# Designing an antibody Fv against a HicA family toxin

The site on this HicA family addiction module toxin, from the Terrabacteria group, poses a mixed chemical problem. Its strands carry a run of arginines beside aliphatic and acidic residues, so a binder must accommodate both charges while covering nonpolar surface.

Target sequence: MRLAKAARVLAALERDGWIEVRRRGSHRILVKADVQRVFAYHDTVDLGRSKLVRVAKDFGYSLAELRRMV

Starting Fv: VH: EVQLVESGGGVVQPGRSLRLSCAASGFTINDYSMHWVRQAPGKGPEWVAVILRNVNLKHSADSVKGRFTISRDNSFNTLYLQMNSLGPEDTAVYYCAREDGDESPDGDTLALDFWGQGTLVTVSS VL: QSVLTQPPSVSGAPGQRVTISCTGSSSHFGDDSSLHWYQQLPGRAPKLLIFDYNKRPSGVPDRFSGSKSGTSASLAITGLQTEDEAYYYCQSQNVISGISVFGGGTKVTVL

A model of the two together, with the target as the first chain:
Amino acid sequence: MRLAKAARVLAALERDGWIEVRRRGSHRILVKADVQRVFAYHDTVDLGRSKLVRVAKDFGYSLAELRRMV
Amino acid sequence: EVQLVESGGGVVQPGRSLRLSCAASGFTINDYSMHWVRQAPGKGPEWVAVILRNVNLKHSADSVKGRFTISRDNSFNTLYLQMNSLGPEDTAVYYCAREDGDESPDGDTLALDFWGQGTLVTVSS
Amino acid sequence: QSVLTQPPSVSGAPGQRVTISCTGSSSHFGDDSSLHWYQQLPGRAPKLLIFDYNKRPSGVPDRFSGSKSGTSASLAITGLQTEDEAYYYCQSQNVISGISVFGGGTKVTVL
Repeated sequence: MRLAKAARVLAALERDGWIEVRRRGSHRILVKADVQRVFAYHDTVDLGRSKLVRVAKDFGYSLAELRRMV
Repeated sequence: EVQLVESGGGVVQPGRSLRLSCAASGFTINDYSMHWVRQAPGKGPEWVAVILRNVNLKHSADSVKGRFTISRDNSFNTLYLQMNSLGPEDTAVYYCAREDGDESPDGDTLALDFWGQGTLVTVSS
Repeated sequence: QSVLTQPPSVSGAPGQRVTISCTGSSSHFGDDSSLHWYQQLPGRAPKLLIFDYNKRPSGVPDRFSGSKSGTSASLAITGLQTEDEAYYYCQSQNVISGISVFGGGTKVTVL
């Protein structure tokens, strides 16, 4: 079982072209190519496999792709 | 100090076009989502359009969709509203407004914290 | 026709309490929305008075307060003063897109 900090996952998304355009509570609204998605984790949260699968699906990656990006 | 100054209003005939400008000072316009809001005589405000901070993603009210386009020029720190196919129902004072993005424990406030004084557009034959 | 419904007018004597309601569909009062109140003095642009239902910006007197109940929001003015005579508007904003709607407005008259 391998955890990733939400901040590192967010940084990986940003390196792949996602731009934060709004923030409310733990929710960050990210935009890439006119597509909006919500990243809903505080920076310090540890994301396990199930949460990483959800993030990957929401942002259009396989879990393997997302793990390589982090 | 934050300032927003609208310009470009005037009297135009139906079917014509007009471009409004909103010069921003005291902040970098690209760092904030920016809005146009209009107010017809004797009526409440009507939200017109938004352009999101940092990106070129936009939304507009159904009443103006396809006719009005919000845009931003970062080099001149200026917001624009291109208004095409104007009709009498578009007669209003047009305000630009800044959406507050101040980071707090709750994130962005999202309210329109600064408004210009408006520019009057009258569509009359 | 406004998406958010407000009473057209309310009135009170100096020192009294008045409240202004803002009602609408559940989509405008849910977790993906924020609701704000603006004051507009004659001949002026609207001014932010209350944000996110019940929060006051710096410089707004504490006699202005807001609350939420279901698909309704309320602005309260206590200790009513003559300078409070103005129009008051609610705004619901989608927190994801920024798309907004306004109420039709309420004239507050100080008797």

All structures and binding changes here were computed, not measured. Numbering is sequential along each chain. Binder residues are marked VH or VL, and unmarked residues belong to the target. Each variant was compared with the parent sequence, the best design up to that point.

## VH R53->E + VL S34->Q

VH R53 formed a salt bridge with E20 and contacted V21, including its backbone, while VL S34 grazed R24. Predicted affinity was lower. No reliable binding mode emerged, though a glutamate facing E20 would plausibly be repelled.

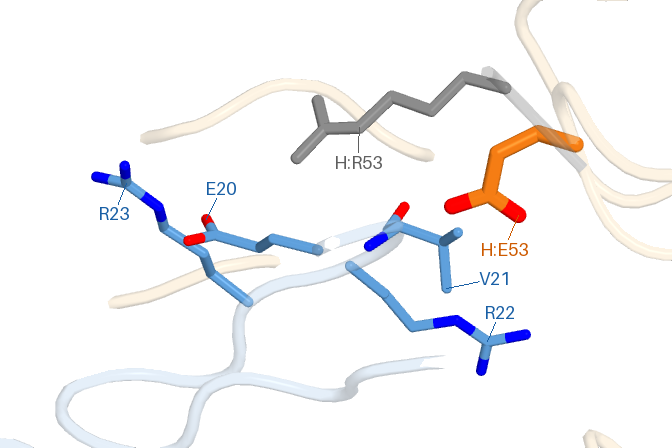
VH R53->E near target E20, V21, R22 and R23, with the old side chain gray, the new one orange and the target's residues blue. Each close-up shows one of several predicted models, with close polar atoms joined by dashes; the text goes by what most predictions agree on, which may be fewer bonds.

## VH L52->F + VH L110->F

VH L52 rested on V21, and VH L110 only brushed R22 and R24. The variant ranked higher and became the parent sequence. VH F52 reached both V21 and R22, while VH F110 lay against R22 and R24. Either ring may have helped by covering more surface.

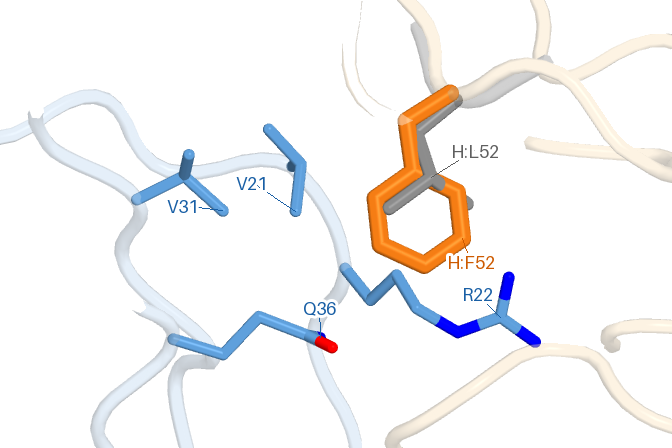
VH L52->F with target V21, R22, V31 and Q36.

## VH L57->K + VL G98->F

VH L57 leaned on Q36, and VL G98 hardly reached R22. These mutations were expected to enhance affinity, and both were kept. VH K57 contacted V31 and Q36, hydrogen-bonded to the D34 backbone and formed a salt bridge with D34, whereas VL F98 only skimmed R22 and Q36. Lysine's nonpolar stem and charged tip seem suited to this patch, but its contribution was not isolated.

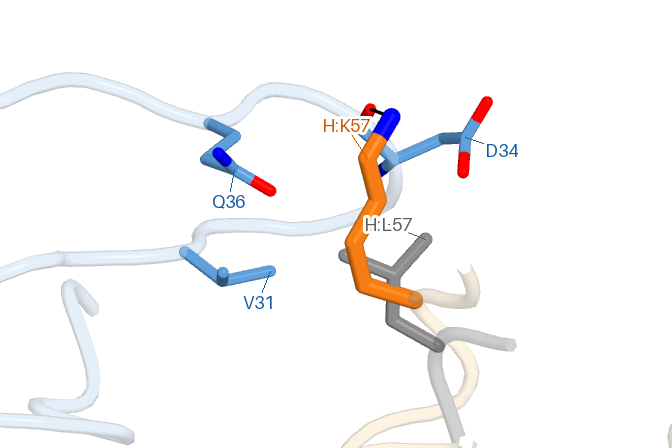
VH L57->K beside target V31, D34 and Q36.

## VH F52->Y + VH F110->L

The VH F52 ring lay on V21 and R22, and VH F110 on R22 and R24. The variant came out ahead in the prediction, becoming the new parent sequence. VH Y52 covered V21, V31 and Q36 and replaced VH H59 as a hydrogen-bond partner of Q36. The restored VH L110 still met both arginines, suggesting that a ring was unnecessary there.

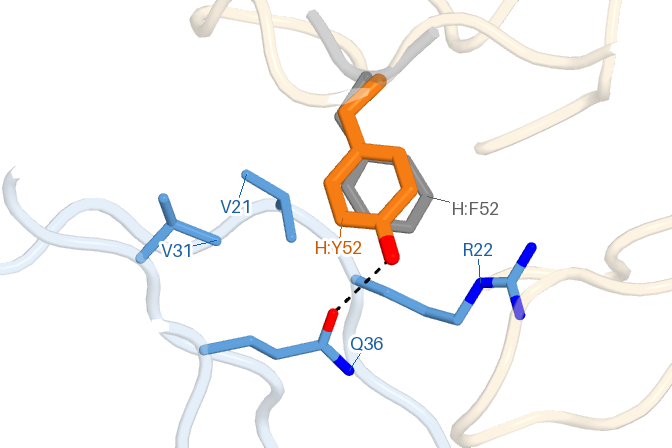
VH F52->Y among target V21, R22, V31 and Q36.

## VH D31->N + VL V95->L

VH D31 had no persistent target contact. VL V95 touched R24 and bonded to R22 through its own backbone. Predicted affinity was essentially unchanged, so the parent sequence stayed. VH N31 remained unengaged, while VL L95 added contacts with R22, H27 and I29 to no evident benefit.

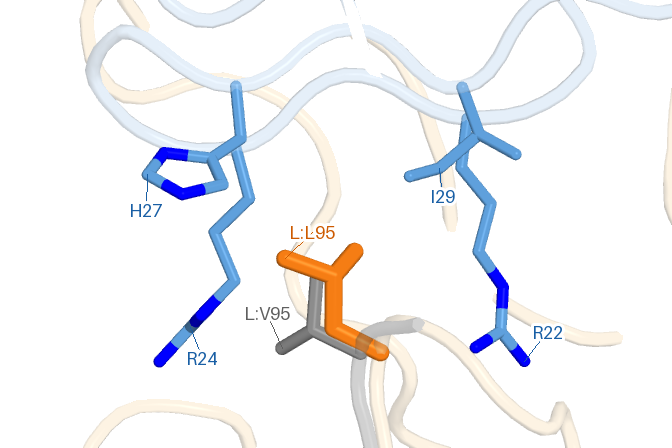
VL V95->L with target R22, R24, H27 and I29.

## VH R53->E + VH D106->N

VH R53 paired with E20 and held V21, while VH D106 made a backbone-to-backbone hydrogen bond with G25. This variant ranked far lower. The complex could not be modelled with confidence. As in the first variant, charge reversal opposite E20 was the likely cause.

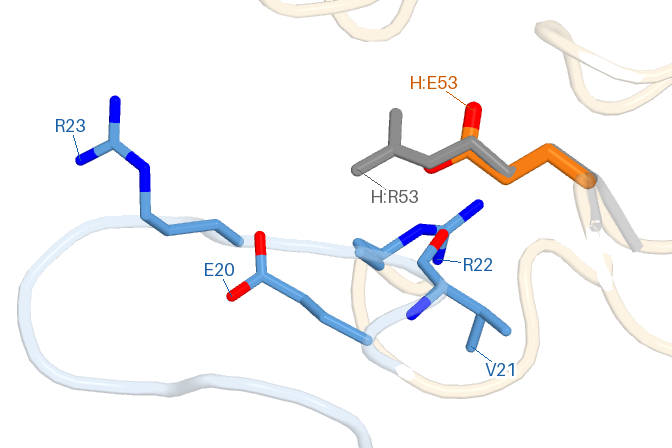
VH R53->E laid onto the earlier design's pose, near target E20, V21, R22 and R23.

## VL S34->A + VL V95->L

VL S34 lay at the fringe of R24, and VL V95 engaged R22 and R24. The predicted effect was neutral. VL A34 still grazed R24, suggesting that the serine hydroxyl mattered little, and VL L95 again extended to H27 and I29.

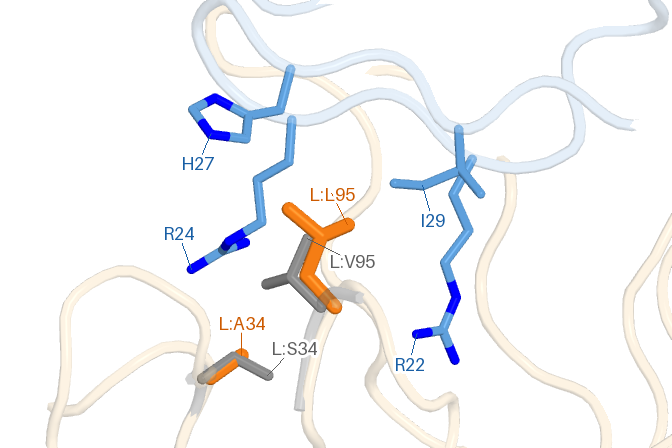
VL S34->A + VL V95->L near target R22, R24, H27 and I29.

## VH Y52->F + VH L110->Y

VH Y52 covered V21, V31 and Q36, hydrogen-bonding to the last, and VH L110 lay against R22 and R24. Predicted affinity was much lower. VH F52 retained only V21. VH Y110 contacted R22 and R23 and bonded to the R23 backbone, but left R24, while the VL Q93 bond to R22 and the VL I96 bond to Q36 disappeared. Both the missing hydroxyl and the bulkier neighbor of the arginines may have contributed.

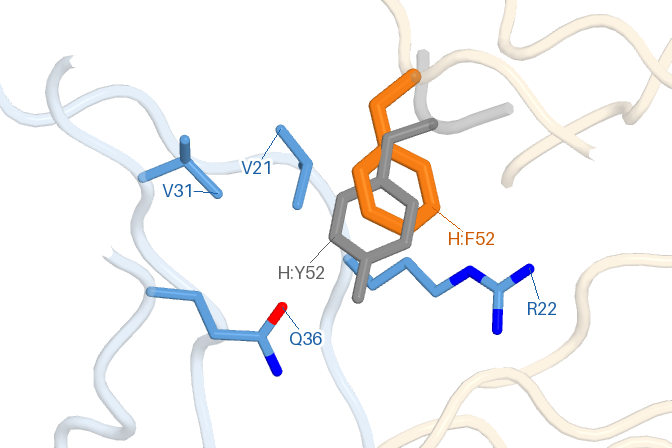
VH Y52->F with target V21, R22, V31 and Q36.

## VH D106->G + VL V95->L

VH D106 held G25 backbone to backbone, and VL V95 met R22 and R24. The variant ranked about level with the parent sequence. VH G106 preserved the G25 bond, which needs no side chain. The wider reach of VL L95 once more brought no apparent gain.

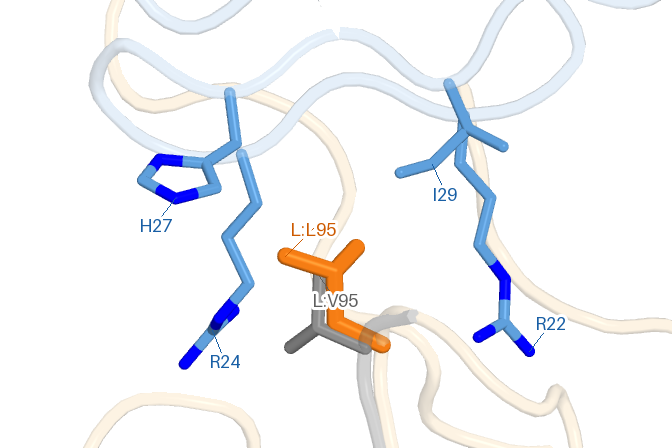
VL V95->L beside target R22, R24, H27 and I29.

## VH S33->T + VH Y52->F

VH S33 made marginal contact with V21, while VH Y52 spanned V21, V31 and Q36. The pair came out behind in the prediction. VH T33 stayed marginal, VH F52 shifted to V21 and R22 without a bond to Q36, and VH R53 let go of V21. This second setback with phenylalanine suggested that the tyrosine hydroxyl helped position the loop.

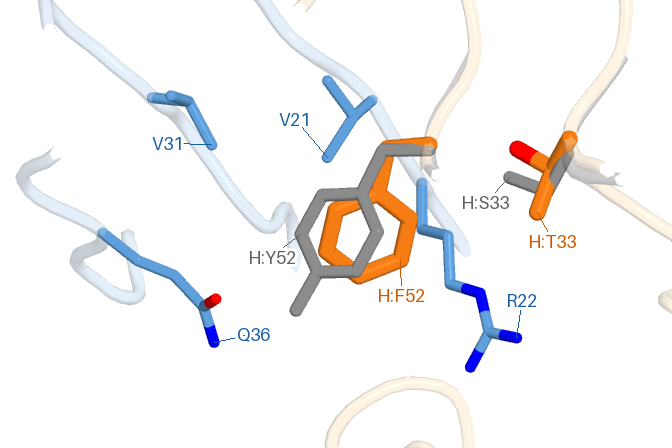
VH S33->T + VH Y52->F near target V21, R22, V31 and Q36.

## VH R53->N + VH L110->R

VH R53 bound E20 and V21, and VH L110 rested on R22 and R24. The predicted effect was strongly negative. No dependable complex was obtained. Asparagine cannot form the E20 salt bridge, and an arginine placed beside two others could be repelled, so either mutation might have been responsible.

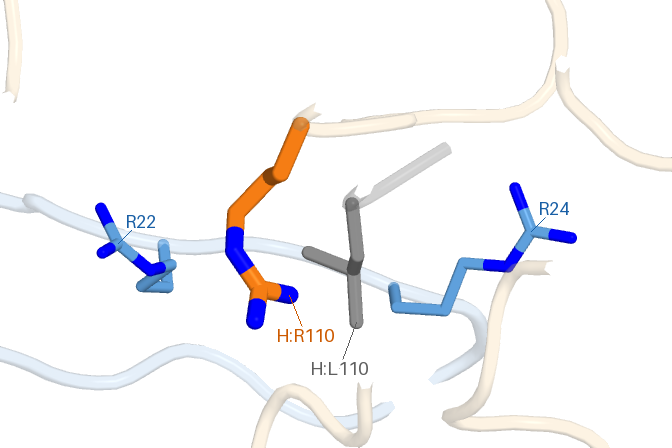
VH L110->R with target R22 and R24.

## VL D52->N + VL I96->S

VL D52 formed a salt bridge with R24. VL I96 touched V38 and bonded to Q36 through its own backbone. The mutations were expected to reduce affinity. VL N52 had no lasting contact, and VL S96 kept the Q36 bond but lost V38. Removing a complementary charge and a nonpolar contact together probably explained the decline.

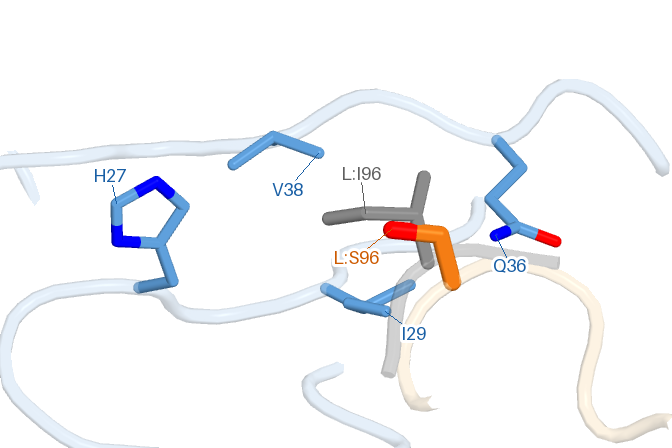
VL I96->S among target H27, I29, Q36 and V38.

## VH K57->R + VH P105->Y

VH K57 lay along V31, D34 and Q36 and bonded to the D34 backbone, while VH P105 brushed R23. The variant ranked lower. VH R57 added a salt bridge with D34 and a hydrogen bond to Q36, but VH Y105 found no steady partner and VH D106 lost G25. Replacing proline may have loosened CDR-H3 enough to outweigh the new bonds.

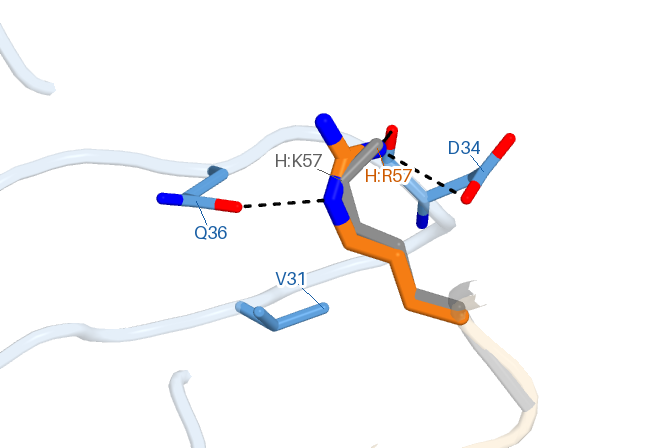
VH K57->R beside target V31, D34 and Q36.

## VH S33->D + VH E99->I

VH S33 sat at the edge of V21, and VH E99 formed a salt bridge with R22. Predicted affinity was far lower. The Fv could not be placed reliably. Isoleucine offers R22 no countercharge, and aspartate may be unwelcome beside the nonpolar V21.

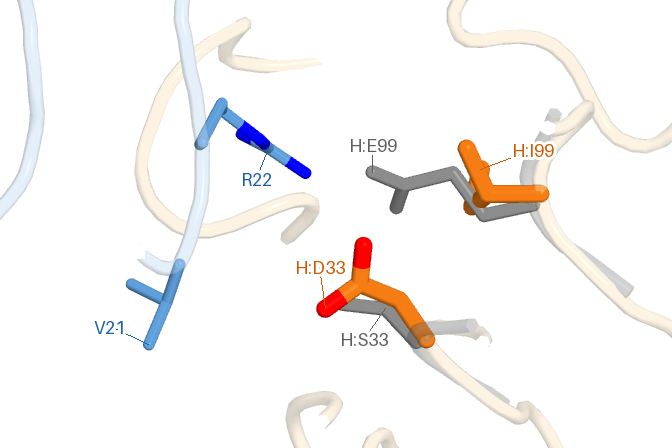
VH S33->D + VH E99->I laid onto the earlier design's pose, near target V21 and R22.

## VH E99->W + VH D108->Y

VH E99 paired with R22, while VH D108 lay against R22 and R23 and hydrogen-bonded with R23 and R24. The variant came out far behind in the prediction. Its binding mode was too uncertain to interpret, but bulky aromatics probably made poor substitutes for acids beside these arginines.

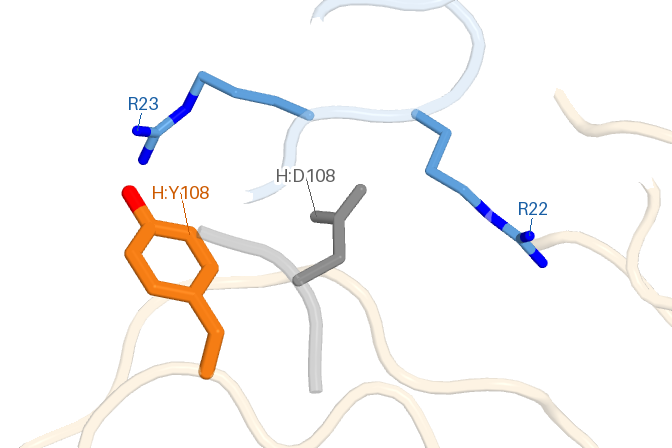
VH D108->Y laid onto the earlier design's pose, with target R22 and R23.

## VH G107->P + VL S34->T

VH G107 lightly touched R23, as VL S34 did R24. The predicted effect was negative. VL T34 settled against R24, but VH P107 made no steady contact, and its neighbors VH D106 and VH D108 lost their backbone pairing with G25 and R23. Proline likely distorted this stretch of CDR-H3.

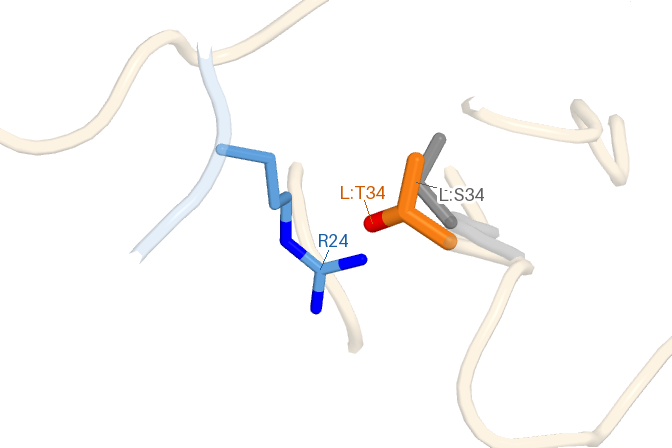
VL S34->T next to target R24.

## The resulting design

The best design was the fourth variant, which differed from the start by VH L52->Y + VH L57->K + VL G98->F. It ranked far higher than the starting Fv, with a moderately confident predicted interface.

Final Fv: VH: EVQLVESGGGVVQPGRSLRLSCAASGFTINDYSMHWVRQAPGKGPEWVAVIYRNVNKKHSADSVKGRFTISRDNSFNTLYLQMNSLGPEDTAVYYCAREDGDESPDGDTLALDFWGQGTLVTVSS VL: QSVLTQPPSVSGAPGQRVTISCTGSSSHFGDDSSLHWYQQLPGRAPKLLIFDYNKRPSGVPDRFSGSKSGTSASLAITGLQTEDEAYYYCQSQNVISFISVFGGGTKVTVL

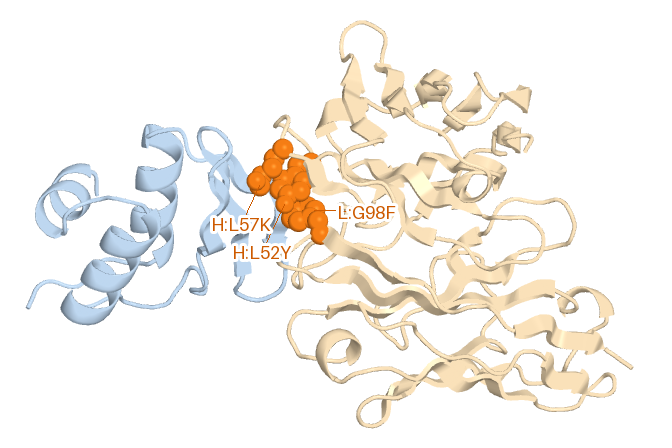
The final complex, with the target pale blue, the binder pale orange and side chains that differ from the start as orange spheres.

## What this target wants from a binder

The predictions favored matched charges: arginine at VH 53 opposite E20, and acids at VH 99 and VL 52 opposite R22 and R24. Around V21, V31, D34 and Q36, they favored tyrosine at VH 52, supplying a ring and a hydroxyl, and lysine at VH 57. Aliphatic side chains completed the modelled interface, with VH V55 on I19, V21 and V31, VH L110 on R22 and R24, and VL I96 on V38.

The predictions also favored preserving the CDR-H3 backbone pairing with R23 and G25, keeping VH P105, G107 and D108, although VH 106 tolerated glycine. Enlarging VL V95 to leucine offered no predicted gain. The main things to avoid were removing or reversing the paired charges, dropping the VH Y52 hydroxyl, and placing tyrosine or arginine at VH 110. Because every mutation was tested alongside another, these individual preferences remain inferences.